# Fitting a helical minibinder to a bacterial DUF2267 protein

How can a small protein cover a patch of greasy side chains when polar and charged groups lie scattered around it? Burying nonpolar surface is generally favorable, but the shapes must match, and any polar group taken out of water needs a new partner. That is the problem posed by this mostly helical site on a bacterial DUF2267 domain-containing protein.

The target sequence: MTTKTGLDVFEKTIHKSNEWLSDLMGELHTEDRKYAYRVLRATLHALRDRLIPDEAVDLGAQLPMLIRGFYYEGWTPNATPTDDDREAFFERVSEEMSDQPGVPDPDRWIRAVFNVMANRLDVGELQNITDVLPDDFQALWPERIQS

The starting binder, a 75-residue minibinder: SLEKLMKIFAKYYILINQEFDLMNPKDKKLEFYYQIKFSVLAAKYYIKYLNGELDEKKADKDFQKLFDKVKKDSN

Predicted structure:
Amino acid sequence: MTTKTGLDVFEKTIHKSNEWLSDLMGELHTEDRKYAYRVLRATLHALRDRLIPDEAVDLGAQLPMLIRGFYYEGWTPNATPTDDDREAFFERVSEEMSDQPGVPDPDRWIRAVFNVMANRLDVGELQNITDVLPDDFQALWPERIQS
Amino acid sequence: SLEKLMKIFAKYYILINQEFDLMNPKDKKLEFYYQIKFSVLAAKYYIKYLNGELDEKKADKDFQKLFDKVKKDSN
């Protein structure tokens, strides 16, 4: 195993992670990368916790390594899946963002993250995820993901 | 610097994966657990780098602690 091989792995994941954050900044119409990171983390945590552990692992496997790190932070699979309806899901995201200034807008935050996911991840894998979520979550995703 | 952070990541990625190669194949859950722990720690320091808050010596120390745990548990 060589130092070059390990370095190449991290060059790729840093590049991909920067692309995800930049895309999300564009969707949120913000230049604040810390804010975009917080929106991404909060939304991924709420989604992760709404899935059974095997589904959460399948989603995690698609994420760039550094995004996957944010995704798994604080995960307690024995306490999952949550029984969130859409409003409870919004509330979870808002609570994780409660230390941020401004009026909470979880509908906008979640749609922005789901758009980035739809552009970056395999459509079929995302459709498998949406199939196990309640029907009123469907409109949060771009139409091509809705099943 | 980003280059120094990437070298820290690559160093410990290699060391930790060498320990995974030595683990009993039935310990796949333990390997997955430590892969998650590595990705969480890497994400933490990547964010600190982006925020201009990176302490390279602390990063190396924290990754060393993770590697030490992997070695202990791989026995």
């Amino acid at each position: 195993m060589t130092t070059k091989t390990g370095l190449d792995v991290f060059e790729k994941t840093i590049h991909k992670s920067n692309e995800w954050l930049s895309d999300l900044m564009g969707e949120l119409h913000t230049e604040d990368r810390k804010y975009a990171y917080r929106v991404l983390r909060a939304t991924l945590h709420a989604l992760r916790d709404r899935l059974i552990p095997d589904e959460a692992v399948d989603l995690g496997a698609q994420l760039p390594m550094l995004i996957r790190g944010f995704y798994y932070e604080g995960w307690t699979p024995n306490a999952t899946p949550t029984d969130d309806d859409r409003e409870a899901f919004f509330e979870r995201v808002s609570e994780e963002m409660s230390d941020q200034p401004g009026v909470p807008d979880p509908d906008r935050w979640i749609r922005a993250v789901f758009n980035v996911m739809a552009n970056r991840l395999d459509v079929g894998e995302l459709q498998n995820i949406t199939d196990v979520l309640p029907d009123d979550f469907q409109a949060l995703w771009p139409e091509r993901i809705q099943s | 610097s980003l280059e120094k952070l990437m070298k820290i990541f690559a160093k410990y990625y290699i060391l930790i994966n060498q320990e995974f190669d030595l683990m009993n194949p039935k310990d796949k859950k333990l390997e997955f657990y430590y892969q998650i722990k590595f990705s969480v720690l890497a994400a933490k320091y990547y964010i600190k780098y982006l925020n201009g808050e990176l302490d390279e010596k602390k990063a190396d120390k924290d990754f060393q602690k993770l590697f030490d745990k992997v070695k202990k548990d791989s026995n």

All structures and binding outcomes here are computational estimates, and none has been measured. The binder meets the target with two helices. Each candidate is made from, and compared with, the best design so far, called the template. Mutations always refer to the binder.

## The aromatic side chains of helix 2

Is the starting binder improved by Y46L? It appears not; predicted binding worsens sharply. Binder Y46 rests against target I14 and L66 and hydrogen-bonds to target N18. With leucine, the binder cannot be placed reliably on the target. The shorter, branched side chain may be unable to span the space the ring fills, and it also lacks the hydroxyl.

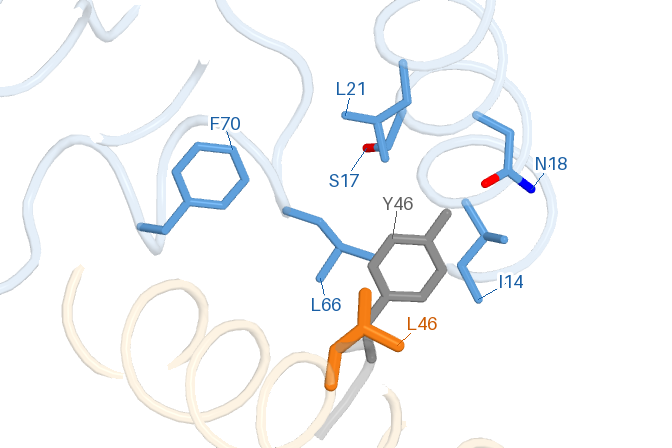
Y46L near target I14, N18 and L66, with the old side chain in gray, the new one in orange and target residues in blue. Dashes in these pictures mark polar contacts in a single prediction; the description keeps to bonds found in a majority of the models.

Does the Y46F candidate outperform the template at binding? No, the two are predicted to perform alike. Phenylalanine gives up the hydrogen bond, yet keeps target I14 and L66 and adds target S17. This suggests that the side chain's reach matters more than its hydroxyl. The starting design remains the template.

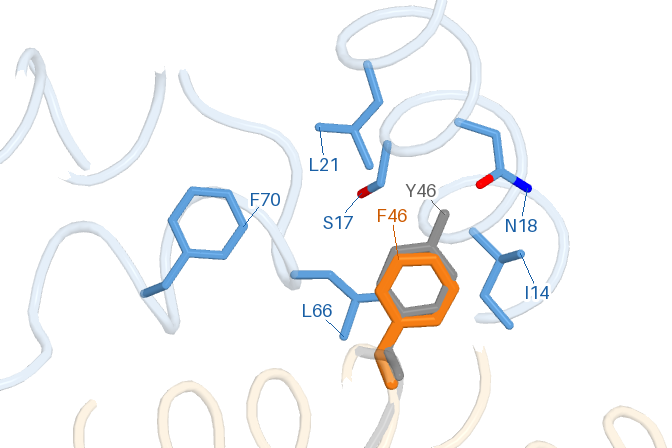
Y46F among target I14, S17, N18 and L66.

Can the F32K candidate out-bind the template? No, it is predicted to fall short. Binder F32, also in helix 2, lies against target V57, whereas the lysine version yields no dependable model of the complex. A charged amine is probably a poor neighbor for valine, which has nothing to replace the water around the charge.

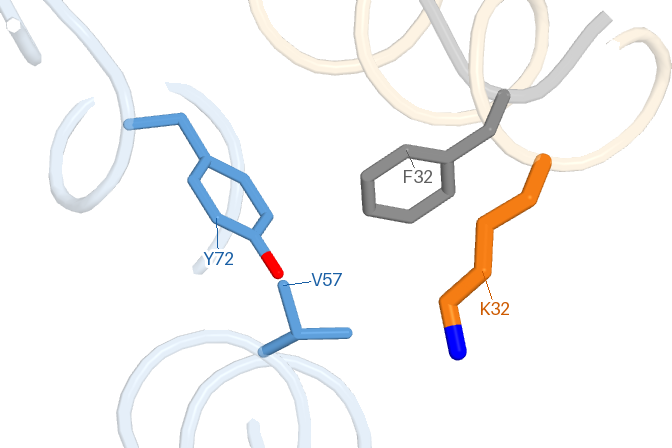
F32K beside target V57 and Y72.

## The rim of the interface

Is predicted binding stronger or weaker with N51D? Stronger. Binder N51, in helix 2, sits against target K34, while the aspartate only grazes target K34 and Y37. A negative charge near lysine could be favorable, but such light contact does not establish the cause. N51D is carried into the template.

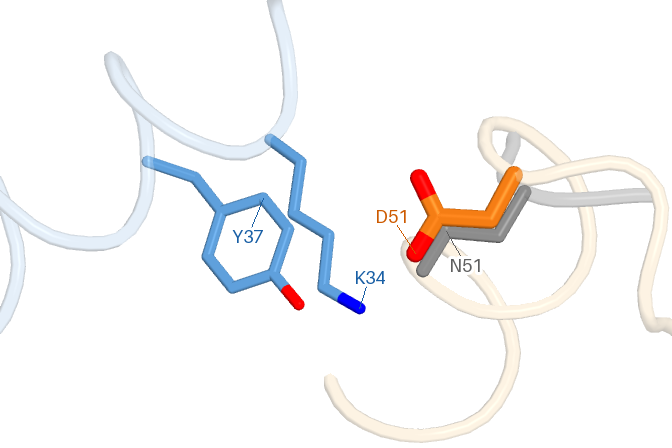
N51D next to target K34 and Y37.

Will I14V let the binder engage the target more strongly? No, about as strongly, according to the prediction. Binder I14, in helix 1, just brushes target T2 and T3. Valine settles against target M1 and T2, and binder Y13 also picks up M1. These contacts at the tip of the target chain seem to count for little, and isoleucine stays.

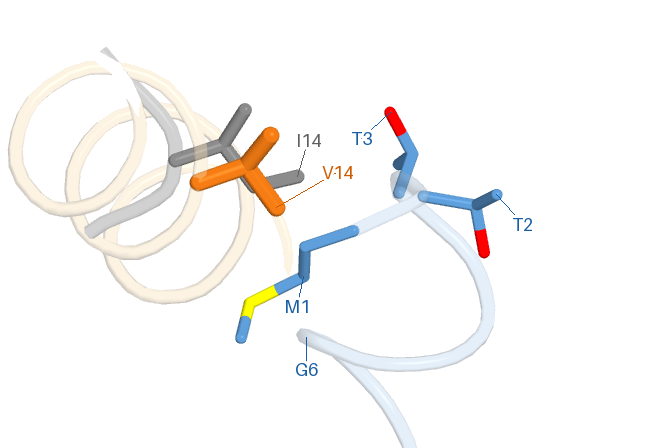
I14V by target M1, T2, T3 and G6.

## Around target L66 and V57

How does the L2S+F32Y+Y46L candidate fare against the template? It is predicted to fare far worse. In the template, binder L2 in helix 1 touches target I14, and binder F32 touches target V57. Binder Y46 now meets target S17, L21, L66 and F70 while bonding to N18. The candidate has no trustworthy bound arrangement. Y46L was very costly alone and could account for this, so little can be learned about the other two mutations.

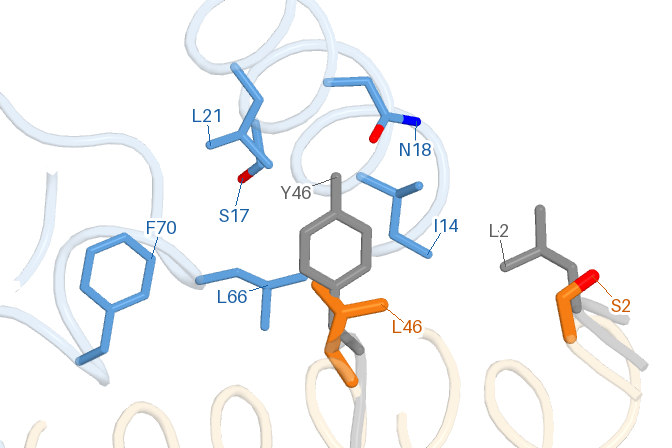
Y46L and L2S, with target I14, N18, L66 and F70.

Is the binder improved by A42L+A43L+Y46E? It appears not; predicted binding falls steeply. Along helix 2 of the template, A42 skims target L66, A43 fits against target G69 and F70, and Y46 covers target L66 and nearby residues. Again, no reliable complex emerges. Two leucines add bulk while glutamate brings charge to a greasy surface, and their separate effects cannot be untangled here.

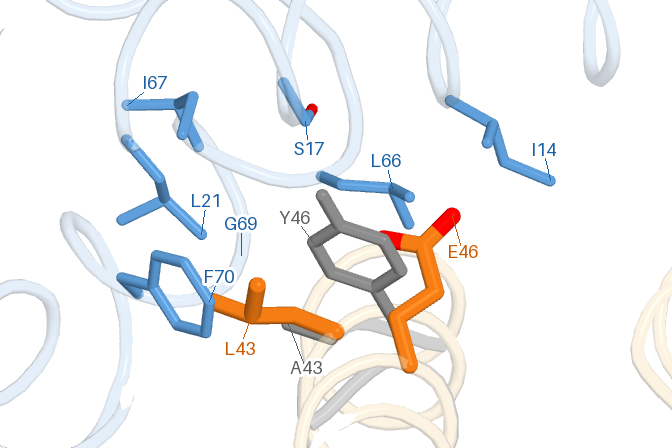
Y46E and A43L near target L66, G69 and F70, with the candidate laid onto the template's pose.

Does the A42M candidate outperform the template? No, it is predicted to underperform. Where alanine scarcely reaches target L66, methionine contacts target F10, M65 and L66, and binder D51 forms a salt bridge with target K34. However, binder V40 loses target E73 and binder L50 loses target R33. The long side chain may fill its own space at some cost to the fit of the helix. More local contact need not mean a better design.

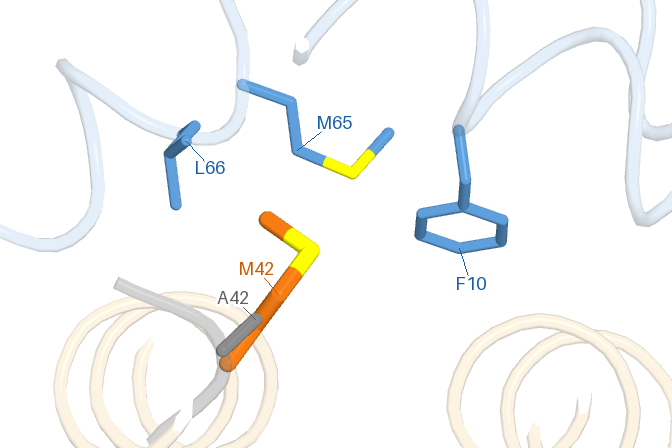
A42M facing target F10, M65 and L66.

Can the F32L candidate out-bind the template? Yes, and by a wide predicted margin. Leucine lies against target V57 just as phenylalanine does, so the visible differences are elsewhere. Binder A10, I14 and S39 gain target F10, L7 and R68, respectively. Binder M6 loses target E11, binder F38 loses target F10, and binder Y46 drops its hydrogen bond to target N18.

A smaller, still nonpolar side chain may let the helices seat better, though the contacts alone do not explain so large a gain. F32L joins N51D in the template.

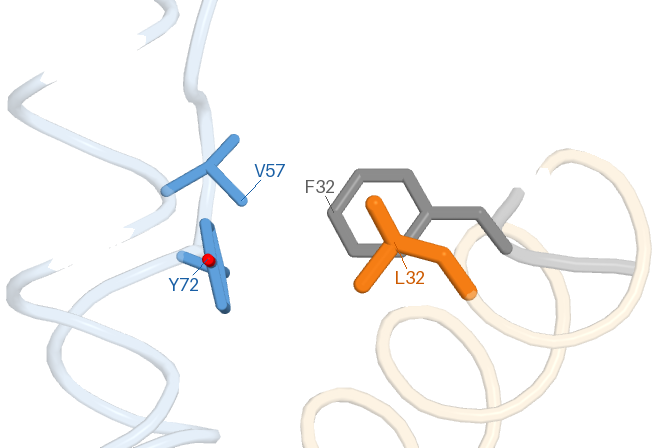
F32L alongside target V57 and Y72.

## The patch from target F10 to G69

Does M6K+S39V+A42L make predicted binding stronger or weaker? Stronger. In helix 1, binder M6 touches target I14, whereas K6 runs along target L7, F10 and E11 and forms a salt bridge with E11. Lysine suits such a border, with a carbon chain for the greasy part and an amine for the acid.

In helix 2, S39 meets only target R68, while V39 also meets M65 and G69. Binder A42 has slight contact with target M65 and L66, and L42 packs against both and against F10. Helix 1 adjusts too: binder L2 and L5 gain target F10 and binder F9 gains target V9, while binder A10 and Y13 lose F10 and Y13 loses M65. No single mutation can be given the credit, and all three enter the template.

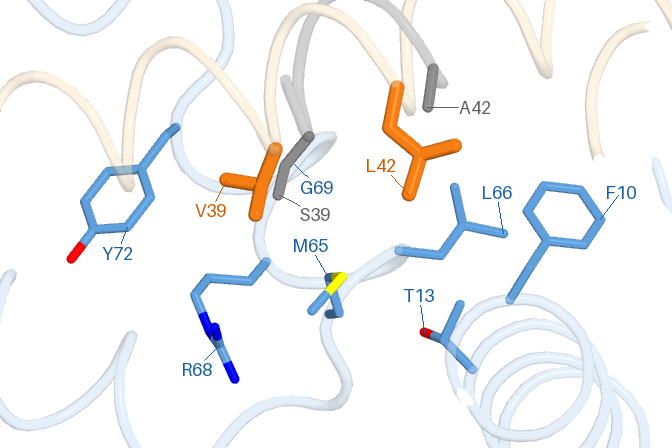
S39V and A42L against target F10, M65, L66, R68 and G69.

Will Y46R let the binder engage the target more strongly? No, predicted binding is about the same. Arginine keeps both of tyrosine's partners, target I14 and L66. Its long stem and flat end probably stand in for the ring, with the charge able to reach water. Position 46 therefore seems to need reach more than aromaticity. The template keeps tyrosine.

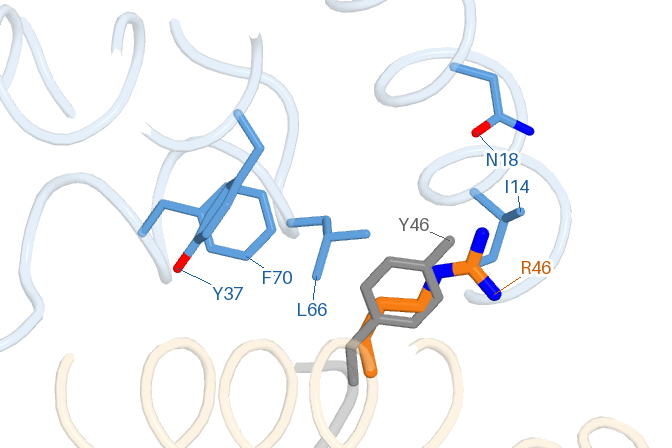
Y46R near target I14, N18, L66 and F70.

How does the L42E candidate compare with the template? It fares far worse in the prediction. Binder L42 contacts target F10, M65 and L66, but glutamate retains only M65. Binder L2 and L5 also lose target F10, and binder F9 loses target V9. A carboxylate has no partner in this nonpolar cluster, and its presence seems to loosen helix 1 as well.

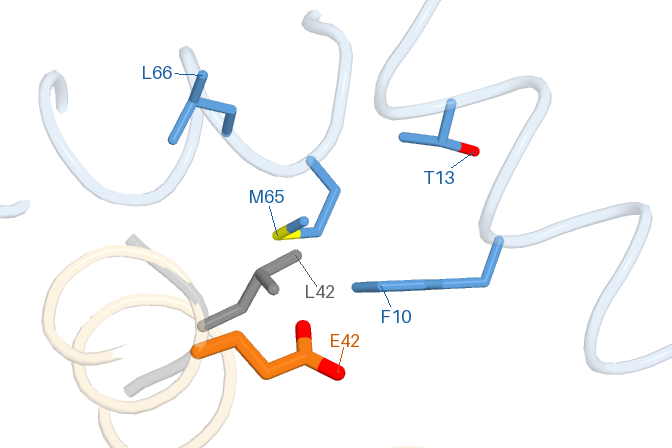
L42E amid target F10, T13, M65 and L66.

Is the binder improved by A43L? It appears not; predicted binding is much weaker. Leucine touches the same target G69 and F70 as alanine, and binder I14 gains target T3. Yet binder V40 loses target E73, and the salt bridge from binder D51 to target K34 breaks. Glycine has no side chain, so a helix can approach it closely, and a bulky residue opposite it probably acts as a wedge.

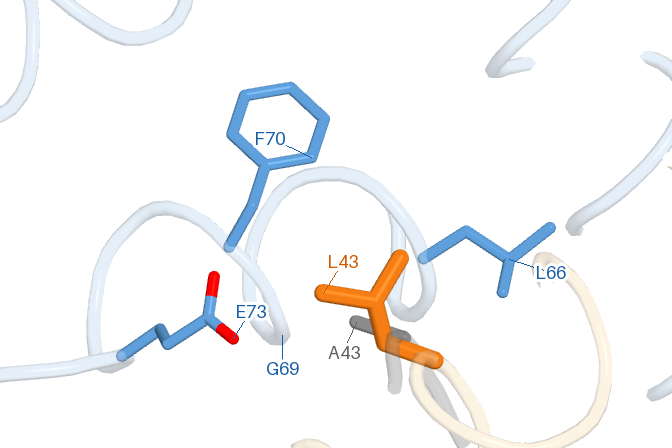
A43L opposite target G69 and F70, with L66 and E73 nearby.

Does the K6V+L42W+Y46T candidate outperform the template? No, the prediction has it underperforming. Binder V6 touches target G6 and L7, giving up lysine's contact with F10 and its salt bridge to E11. W42 adds target T13 to leucine's three partners, while T46 keeps target L66 and trades I14 for F10.

The binder shifts as a whole, gaining some contacts while its L5 and F9 come away from target F10. The lost salt bridge, the bulky tryptophan and the short threonine could each contribute.

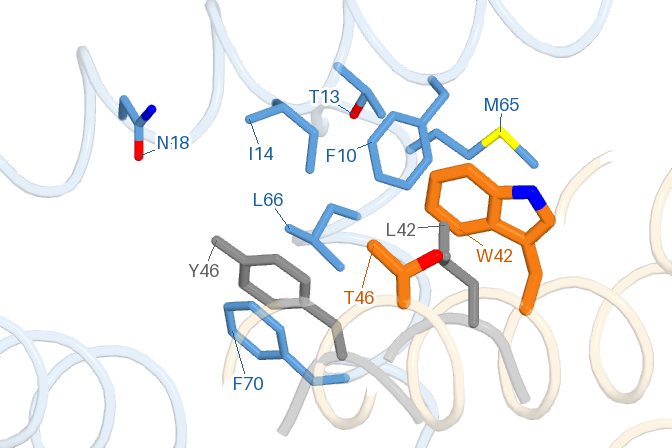
L42W and Y46T, with target F10, T13, I14, M65 and L66.

## Helix 2 beside target Y72 and K34

Can the V39M candidate out-bind the template? No, its predicted binding falls short. Binder V39 nestles against target M65, R68 and G69. Methionine keeps the first two but exchanges G69 for Y72. Compact valine seems to fit the shallow space by the glycine better than a long, flexible chain does.

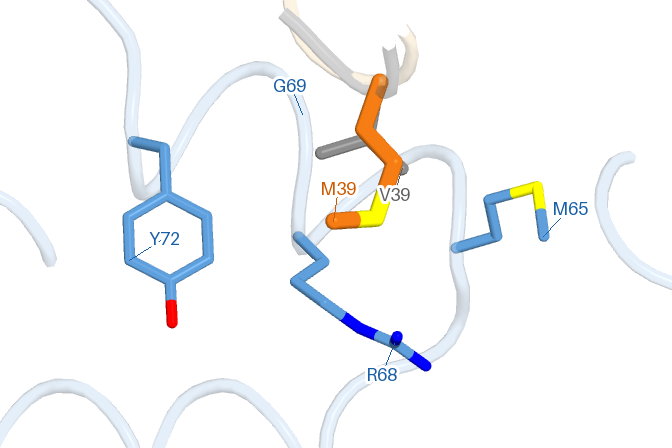
V39M among target M65, R68, G69 and Y72.

Is binding stronger or weaker with D51L? Neither; it is predicted to be about equal. In this template, binder D51 forms a salt bridge with target K34, which leucine merely brushes. The bridge thus seems dispensable, perhaps because water weakens ion pairs at the rim. This also cautions against crediting the earlier N51D gain to charge alone. Aspartate stays.

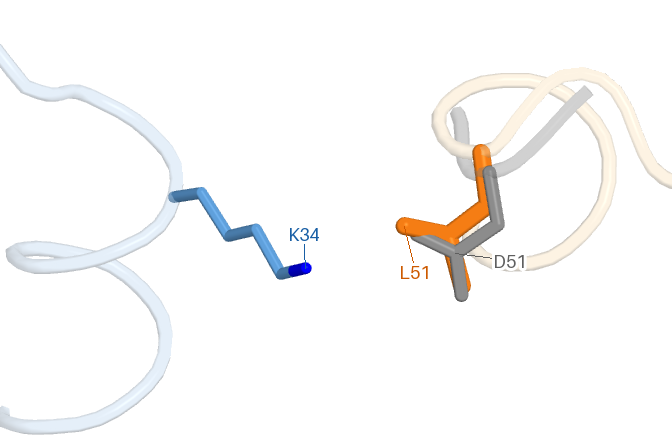
D51L beside target K34.

Will V40H let the binder engage the target more strongly? No, less strongly, by prediction. Binder V40 lies against target Y72 and E73, and histidine keeps only E73. The larger, more polar ring apparently cannot replace valine's nonpolar contact with the tyrosine, so the template is unchanged.

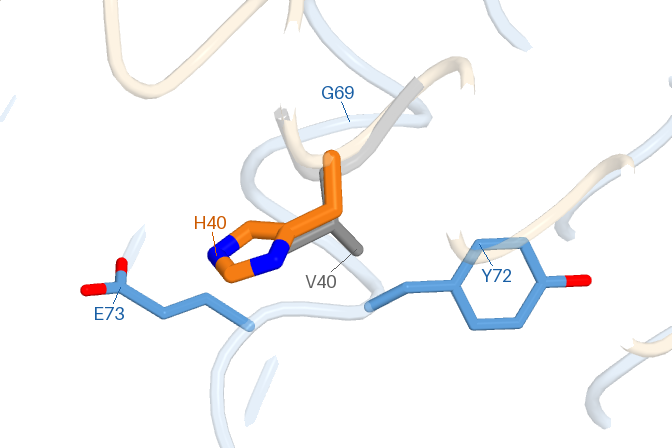
V40H near target G69, Y72 and E73.

## The whole interface

The best design overall carries M6K+F32L+S39V+A42L+N51D. It is predicted to bind far better than the starting design, and its interface is modelled with confidence.

Its sequence: SLEKLKKIFAKYYILINQEFDLMNPKDKKLELYYQIKFVVLLAKYYIKYLDGELDEKKADKDFQKLFDKVKKDSN

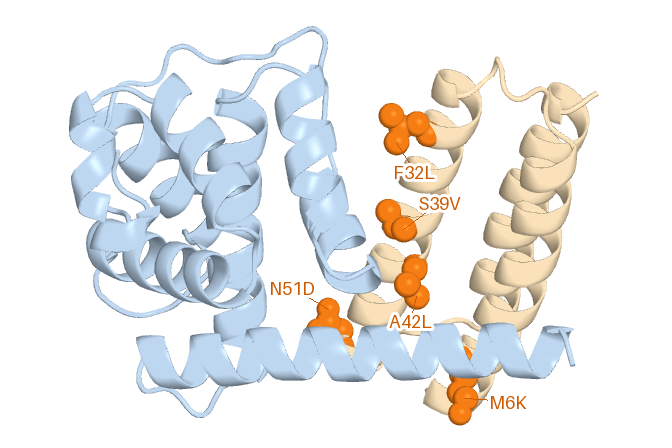
The final complex, with the target in pale blue, the binder in pale orange and the side chains that differ from the start as orange spheres.

What does this target want from a binder? The predictions favor a closely fitted nonpolar center on target F10, M65, L66, G69 and F70. In binder helix 2, that means leucine at 42, compact valine at 39 and small alanine at 43. Position 46 needs enough reach to cover target I14 and L66, which tyrosine, phenylalanine and arginine all appear to supply. Further along the site, leucine at 32 is strongly favored against target V57, and valine at 40 suits target Y72.

In helix 1, binder L2, L5, K6 and F9 gather around target F10, with K6 also pairing with target E11, although none of their contributions is isolated. Binder positions 14 and 51 look more forgiving: valine matches isoleucine at 14, and aspartate, preferred over asparagine at 51, can give way to leucine.

The predictions argue against lysine at 32, an acid at 42, bulk at 43, leucine at 46 and histidine at 40. They also disfavor methionine as a replacement for valine at 39 or alanine at 42. On this surface, a nonpolar side chain seems to help only when its size and shape let the rest of the helix stay seated.